# Fitting a minibinder to the surface of YigI

The target, the bacterial medium/long-chain acyl-CoA thioesterase YigI: MSPSHSSNTSITSNTGNADPASGAAIEFEPEFVTGLKKVFEEMVVFNKVLGLRITQINSAEVRGRIDMKPSLVGHFSFNRIHGGVISAGLDAMGGLAVMAAIGARHMDETPLQRLQRFAKLGTIDLRVDYLRPGIGEYFELRAEVMRLGSRVASTRMEFWGADGKLLSTGAGAYIVS

The starting 70-residue minibinder: SSFSFFGMSEEEFFEELKEFLKKLLEEKGIDYDEFMKDPDAFKNPGLSPEERETLKALYKLVKEYEKQNQ

The two are predicted to dock like this:
Amino acid sequence: MSPSHSSNTSITSNTGNADPASGAAIEFEPEFVTGLKKVFEEMVVFNKVLGLRITQINSAEVRGRIDMKPSLVGHFSFNRIHGGVISAGLDAMGGLAVMAAIGARHMDETPLQRLQRFAKLGTIDLRVDYLRPGIGEYFELRAEVMRLGSRVASTRMEFWGADGKLLSTGAGAYIVS
Amino acid sequence: SSFSFFGMSEEEFFEELKEFLKKLLEEKGIDYDEFMKDPDAFKNPGLSPEERETLKALYKLVKEYEKQNQ
Repeated sequence: MSPSHSSNTSITSNTGNADPASGAAIEFEPEFVTGLKKVFEEMVVFNKVLGLRITQINSAEVRGRIDMKPSLVGHFSFNRIHGGVISAGLDAMGGLAVMAAIGARHMDETPLQRLQRFAKLGTIDLRVDYLRPGIGEYFELRAEVMRLGSRVASTRMEFWGADGKLLSTGAGAYIVS
Repeated sequence: SSFSFFGMSEEEFFEELKEFLKKLLEEKGIDYDEFMKDPDAFKNPGLSPEERETLKALYKLVKEYEKQNQ
């Protein structure tokens, strides 16, 4: 009964959102975390246009936020976020989740060496389900890696309203080599 | 969302990161060369603790690259 419903929410491959003593999540250096935040928030110029802010980076899950503003409004709604903004936000978060997961596999490398792997990252596919209207003062985004293969990573993403309702879900695929 | 990032080399990525640091310092009126000599010694009252942490993190990344290539 309930197992399939549980698997449709934000699922990590382990207990990465649990107690650090479980050993599930890797603790990254401040310079790696800050580097990823600045790459995804500002150096990728389109994400700056979206107003994407990264609020959490760990190997199991990444989180972000987009504040509503007039330039993000959809065609027929004064207070509804454009579906394209949702798609772009989820794509960015999927890529970030992949970078965090790759980083966790390469802790023998320096922070810069792990960060430079960004040059090989690229989106192959993105599927988005728009479940509810995007209404609110801000939105929260979540992403996790479902599988990190040698050439391709698969991700799941979620787009949440300020009222705690799930507004959209996504699934992504990324080249990693 | 495309393959556009596949055209960037590690050197090109580093140059973008360094230029980003220079831009942040310029916005605060901080000389890049003076900052790179001693990021902890400069006294600029316009920096928040969060901004100082960001600049310090970027400093470490730039220094790491210089060490690898020397």

The site on YigI combined hydrophobic residues, including V39, M43, L112 and L115, with polar ones such as E31, K38 and Q116. The binder met it with its first and third helices and an N-terminal loop.

Every structure and binding outcome here was computed, and none was measured. Each round applied binder mutations to the baseline, the best design up to that point.

## The two contacting helices

Round 1 combined S1→Q, L17→W, F20→G and L61→W, and computed binding fell sharply. L17 had rested against target M43, F20 against target K38, E42 and M43, and L61 against target E31, P111 and L112. No reliable complex emerged, perhaps because tryptophans crowded the interface while glycine removed packing and loosened the first helix.

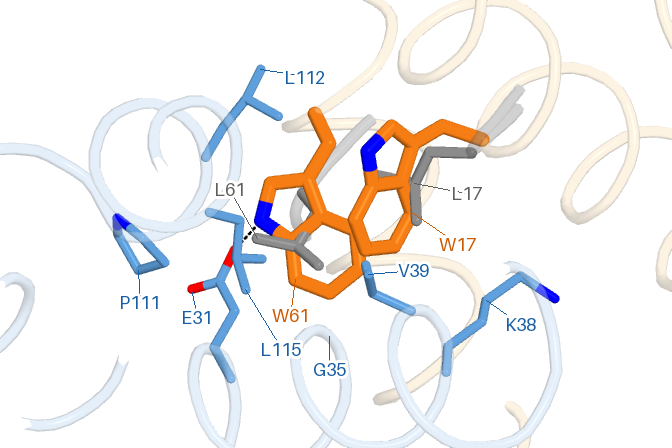
L61→W and L17→W near target E31, V39 and L112, with old side chains in gray, new ones in orange and target residues in blue. Each close-up shows one of several predicted models, with close polar atoms joined by dashes; the discussion ignores those that don't recur across predictions.

In round 2, F20→R and E64→K were predicted to be strongly deleterious. E64, on the third helix, had hydrogen-bonded to YigI's T110 and the backbone of its L112. Reversing that charge, losing the F20 ring, or both could explain why the binder found no clear placement.

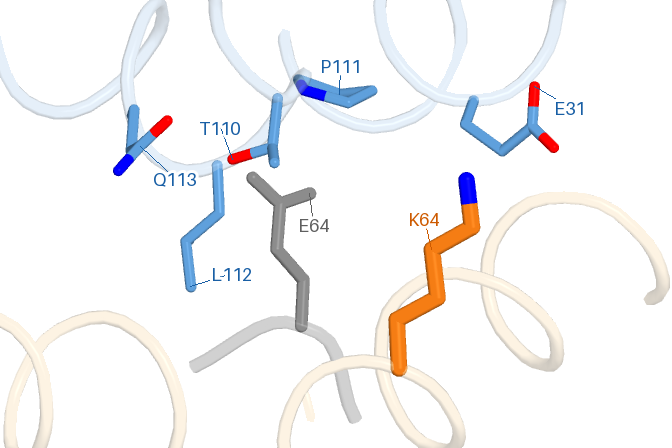
E64→K beside target E31, T110 and L112.

## The N-terminal loop and neighboring helix faces

Round 3 introduced F5→Y and F6→Y, and computed binding went up. In the loop, position 5 traded target V44 and F118 for I175, while position 6 let go of target L121, G122 and I175. Tyrosine may tolerate solvent exposure better, but the contacts did not explain the gain. Both mutations entered the baseline.

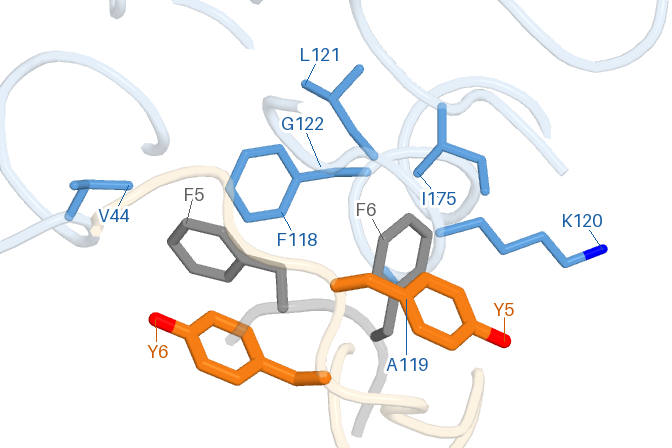
F5→Y and F6→Y near target V44, F118, L121 and I175.

With F3→L, Y5→Q, A57→L and L61→K, the round 4 design was expected to be a much weaker binder. Its placement was uncertain. A57 had sat against target E31 and T34, where leucine may not have fitted, and lysine at 61 would have brought a charge toward the target's nonpolar P111 and L112.

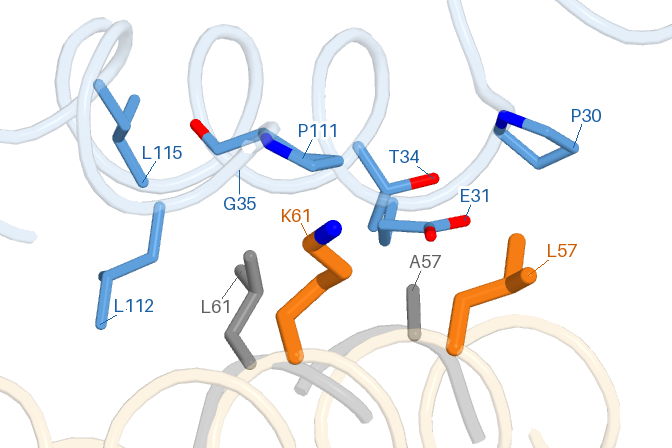
L61→K and A57→L, overlaid on the baseline pose, near target E31, T34 and L112.

Round 5 tried F13→L, L17→F, F20→R and A57→T, and computed binding dropped steeply. L13 kept target L115 and Q116 but lost V39 and F118. The binder shifted, and its E10 lost a backbone hydrogen bond to target Q116. F17 reached more of the hydrophobic surface, T57 added target P30, and R20 formed a salt bridge with target E42, but these apparently could not replace the original fit.

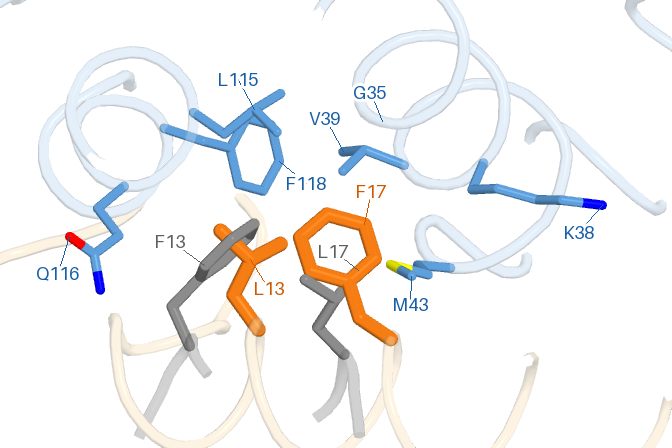
F13→L and L17→F among target V39, M43, L115 and F118.

E10→P and E34→D, in round 6, were predicted to be deleterious. Proline preserved position 10's packing and backbone hydrogen bond with target Q116, and binder position 34, on the second helix, had no stable target contact either way. Farther off, E64 lost its bond to the target L112 backbone, a possible source of the cost.

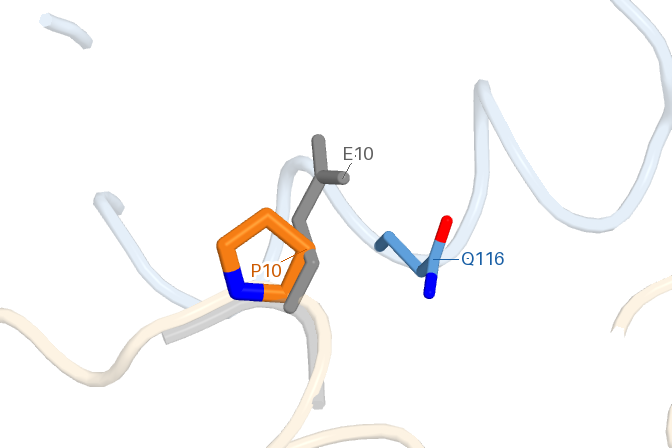
E10→P next to target Q116.

Round 7 brought F3→Y, Y5→F, E15→Q and F20→Y, leaving computed binding about level and the baseline unchanged. Position 3, previously unengaged, settled against target F40, A92 and T123, with hydrogen bonds to N47 and the T123 backbone. F5 and Y20 kept their predecessors' partners, and Q15 had none. The contacts left unexplained why the extra interactions yielded no net gain.

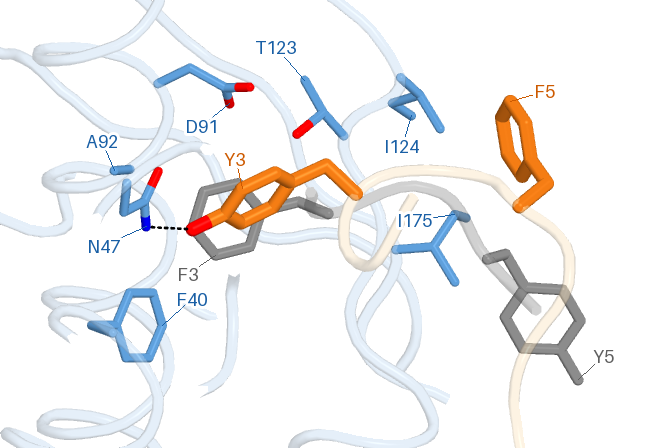
F3→Y and Y5→F near target F40, N47, T123 and I175.

## The patch around target L112, and the loop

Round 8 made S9→T, D40→E, L55→F and E64→Q, giving what was expected to be a stronger binder. Q64 kept the hydrogen bond to the target L112 backbone, exchanged target T110 for P111, and hydrogen-bonded to target E31. A neutral amide can donate to a carboxylate that glutamate would repel. That made Q64 a plausible but unproven cause, as the other three positions made little or no contact. All four mutations were carried forward.

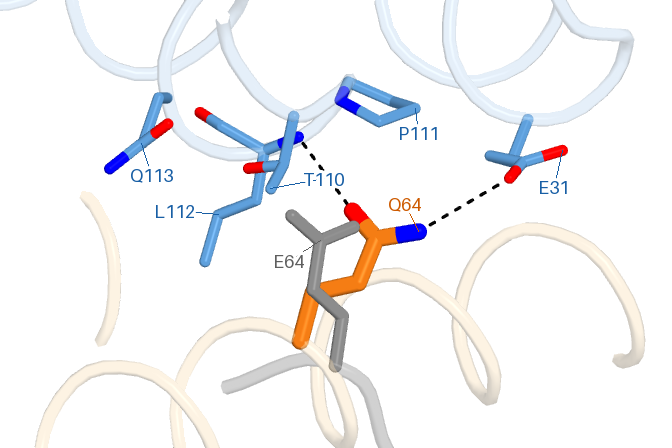
E64→Q among target E31, T110, P111 and L112.

After S1→V, F3→M, Y6→L and L17→I in round 9, computed binding went far down. V1 gained a backbone hydrogen bond to target D91, M3 and L6 at most grazed YigI, and I17 still met target M43. However, E10 lost target Q116 and Q64 lost its bond to target E31, suggesting that the helices sat less well.

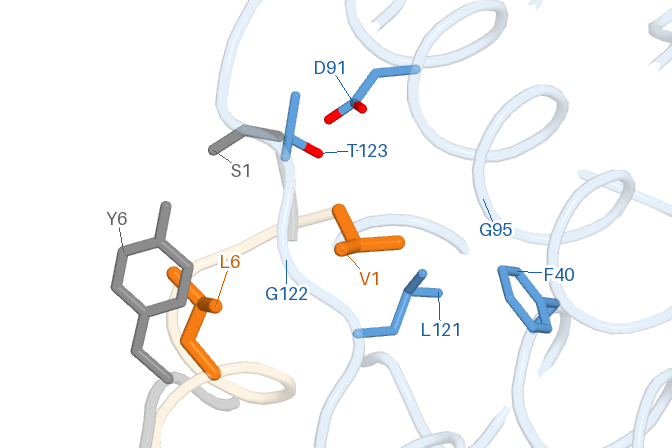
S1→V and Y6→L near target D91, L121 and T123.

Round 10's S1→A, E10→Q, E50→Y and Q64→R were predicted to be highly deleterious, with no dependable binding mode. Binder positions 1 and 50 had lacked stable contacts, whereas E10 had engaged target Q116. Arginine might have paired with target E31, but was possibly too long to reproduce glutamine's bonds.

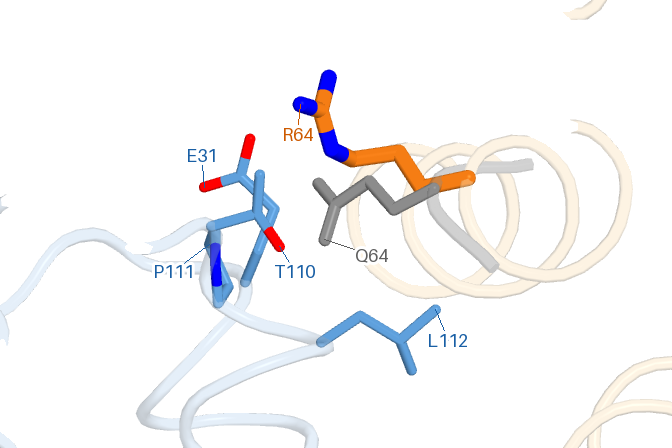
Q64→R beside target E31, P111 and L112.

Round 11 paired F3→L with L61→I, and a much weaker binder was expected. L3 found target F46 and A88, but I61 retained only target L112, losing E31 and P111. Binder K60 gained a salt bridge to target E31, while Q64 and E10 lost their hydrogen bonds to target E31 and Q116, respectively. Isoleucine branches closer to the backbone than leucine, so shape may have mattered as well as hydrophobicity.

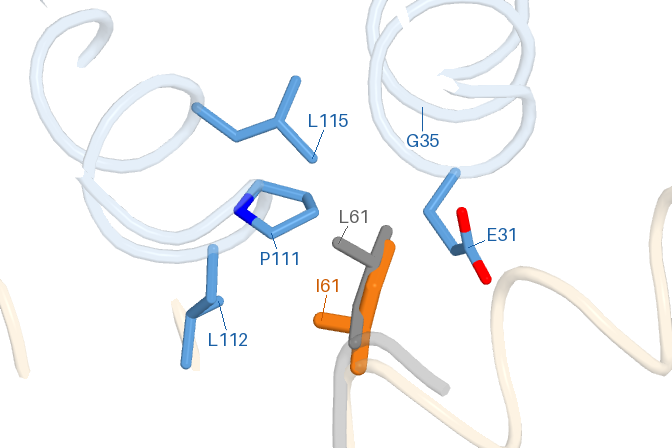
L61→I facing target E31, P111 and L112.

## The hydrophobic face of the first helix

Round 12 tested S1→K, F3→Y, F13→H and F20→R, and computed binding plunged. F13 had nestled among target V39, L115, Q116 and F118, a largely nonpolar setting that probably suited the smaller, more polar histidine poorly. With the F20 ring also gone, the complex could not be modelled reliably.

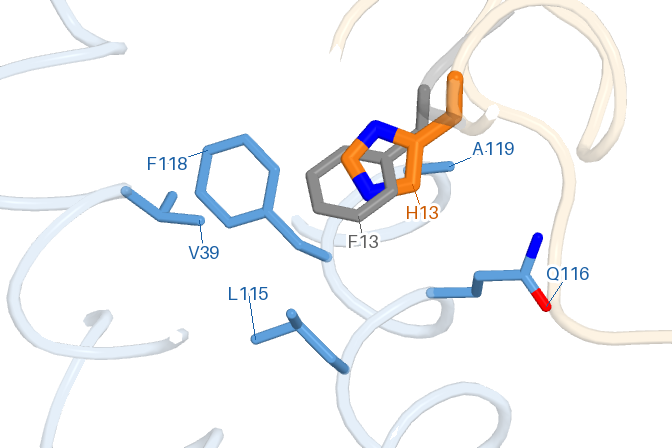
F13→H, overlaid on the baseline pose, near target V39, L115 and F118.

In round 13, F13→I, L17→T, F20→A and Y65→R were predicted to be severely deleterious. The first three shrank the side chains covering target V39 and M43, and the fourth replaced a ring lying on target L112 with a charge. Lost hydrophobic coverage may explain the lack of a convincing pose.

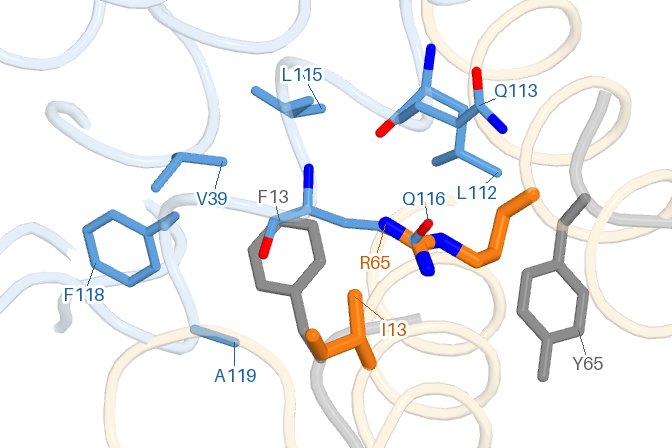
F13→I and Y65→R, overlaid on the baseline pose, near target V39, L112 and F118.

F3→D, Y5→H, F13→Y and L17→Y followed in round 14, sending computed binding far down and leaving the pose unresolved. The two loop residues had only brushed YigI. The tyrosines would have pushed hydroxyls toward target V39, M43 and L115, where burial without a hydrogen-bond partner could be costly.

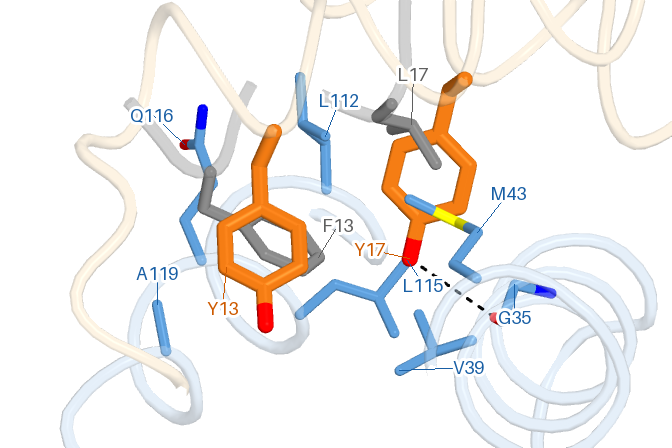
F13→Y and L17→Y near target V39, M43 and L115.

Round 15 combined T9→S, E10→P, L17→Y and L61→F, for a design expected to bind far more weakly. No trustworthy arrangement emerged. The leucines had fitted against target M43 and the P111–L112 patch, and as in round 1, aromatic replacements may have been too bulky.

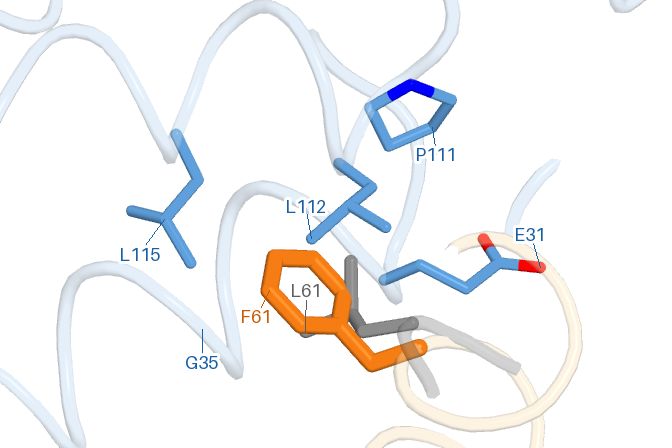
L61→F beside target E31, P111 and L112.

## The margins of the interface

Round 16's L21→F and E51→D were predicted to be beneficial, and both joined the baseline. These positions, on the first and third helices, made no lasting contact with YigI before or after. Better packing within the binder was one possibility, but the contacts offered no explanation.

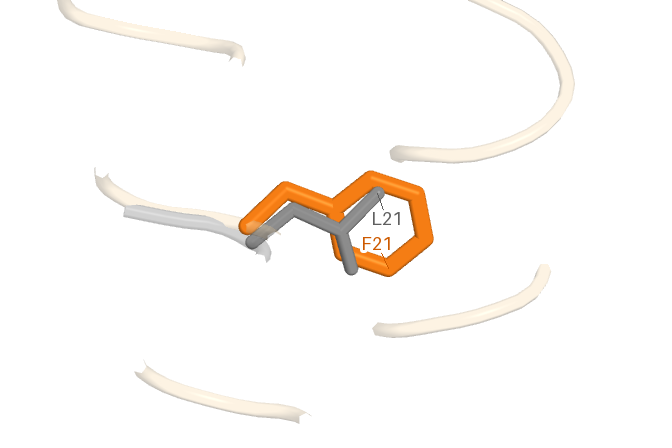
L21→F, with no target residue close enough to draw.

With Q64→V and Y65→Q in round 17, computed binding went down. V64 touched only target T110, its side chain unable to hydrogen-bond to target E31 or the L112 backbone. Q65 still lay against target L112, but binder Q68 lost a bond to target Q116. The missing polar links probably contributed.

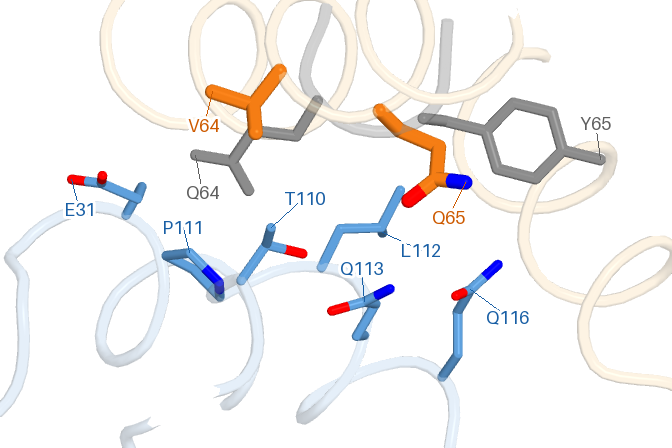
Q64→V and Y65→Q near target E31, T110, L112 and Q116.

## What YigI wants from a binder

The best design came from round 16: SSFSYYGMTEEEFFEELKEFFKKLLEEKGIDYDEFMKDPEAFKNPGLSPEDRETFKALYKLVKQYEKQNQ

It carried F5→Y, F6→Y, S9→T, L21→F, D40→E, E51→D, L55→F and E64→Q. Its interface was confidently modelled, and it was expected to be a far stronger binder than the start.

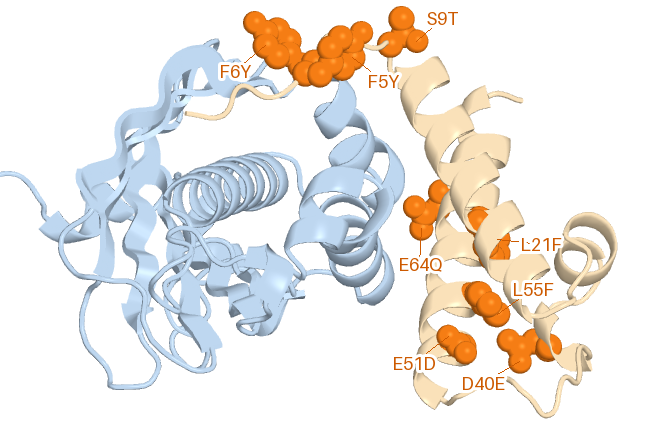
The final complex, with YigI in pale blue, the binder in pale orange and side chains that differ from the start as orange spheres.

The predictions favored keeping the binder's original hydrophobic contacts on the helices: F13 against target V39, L115 and F118, L17 against target M43, and L61 against target P111 and L112. They also favored an aromatic ring at 20, where tyrosine appeared tolerable, and a small alanine at 57. Around that core, the preferred design linked Q64's neutral amide to target E31 and the L112 backbone, laid Y65 on target L112, and held target Q116 through Q68 and the E10 backbone.

Designs fared poorly in the predictions when they reshaped or added polarity at binder positions 13, 17 or 61, or put positive charge at 20 or 64. Those mutations always came with others, so individual blame remained uncertain. Extra loop contacts did not guarantee better computed binding, and every gain left F13, L17, F20, A57 and L61 intact.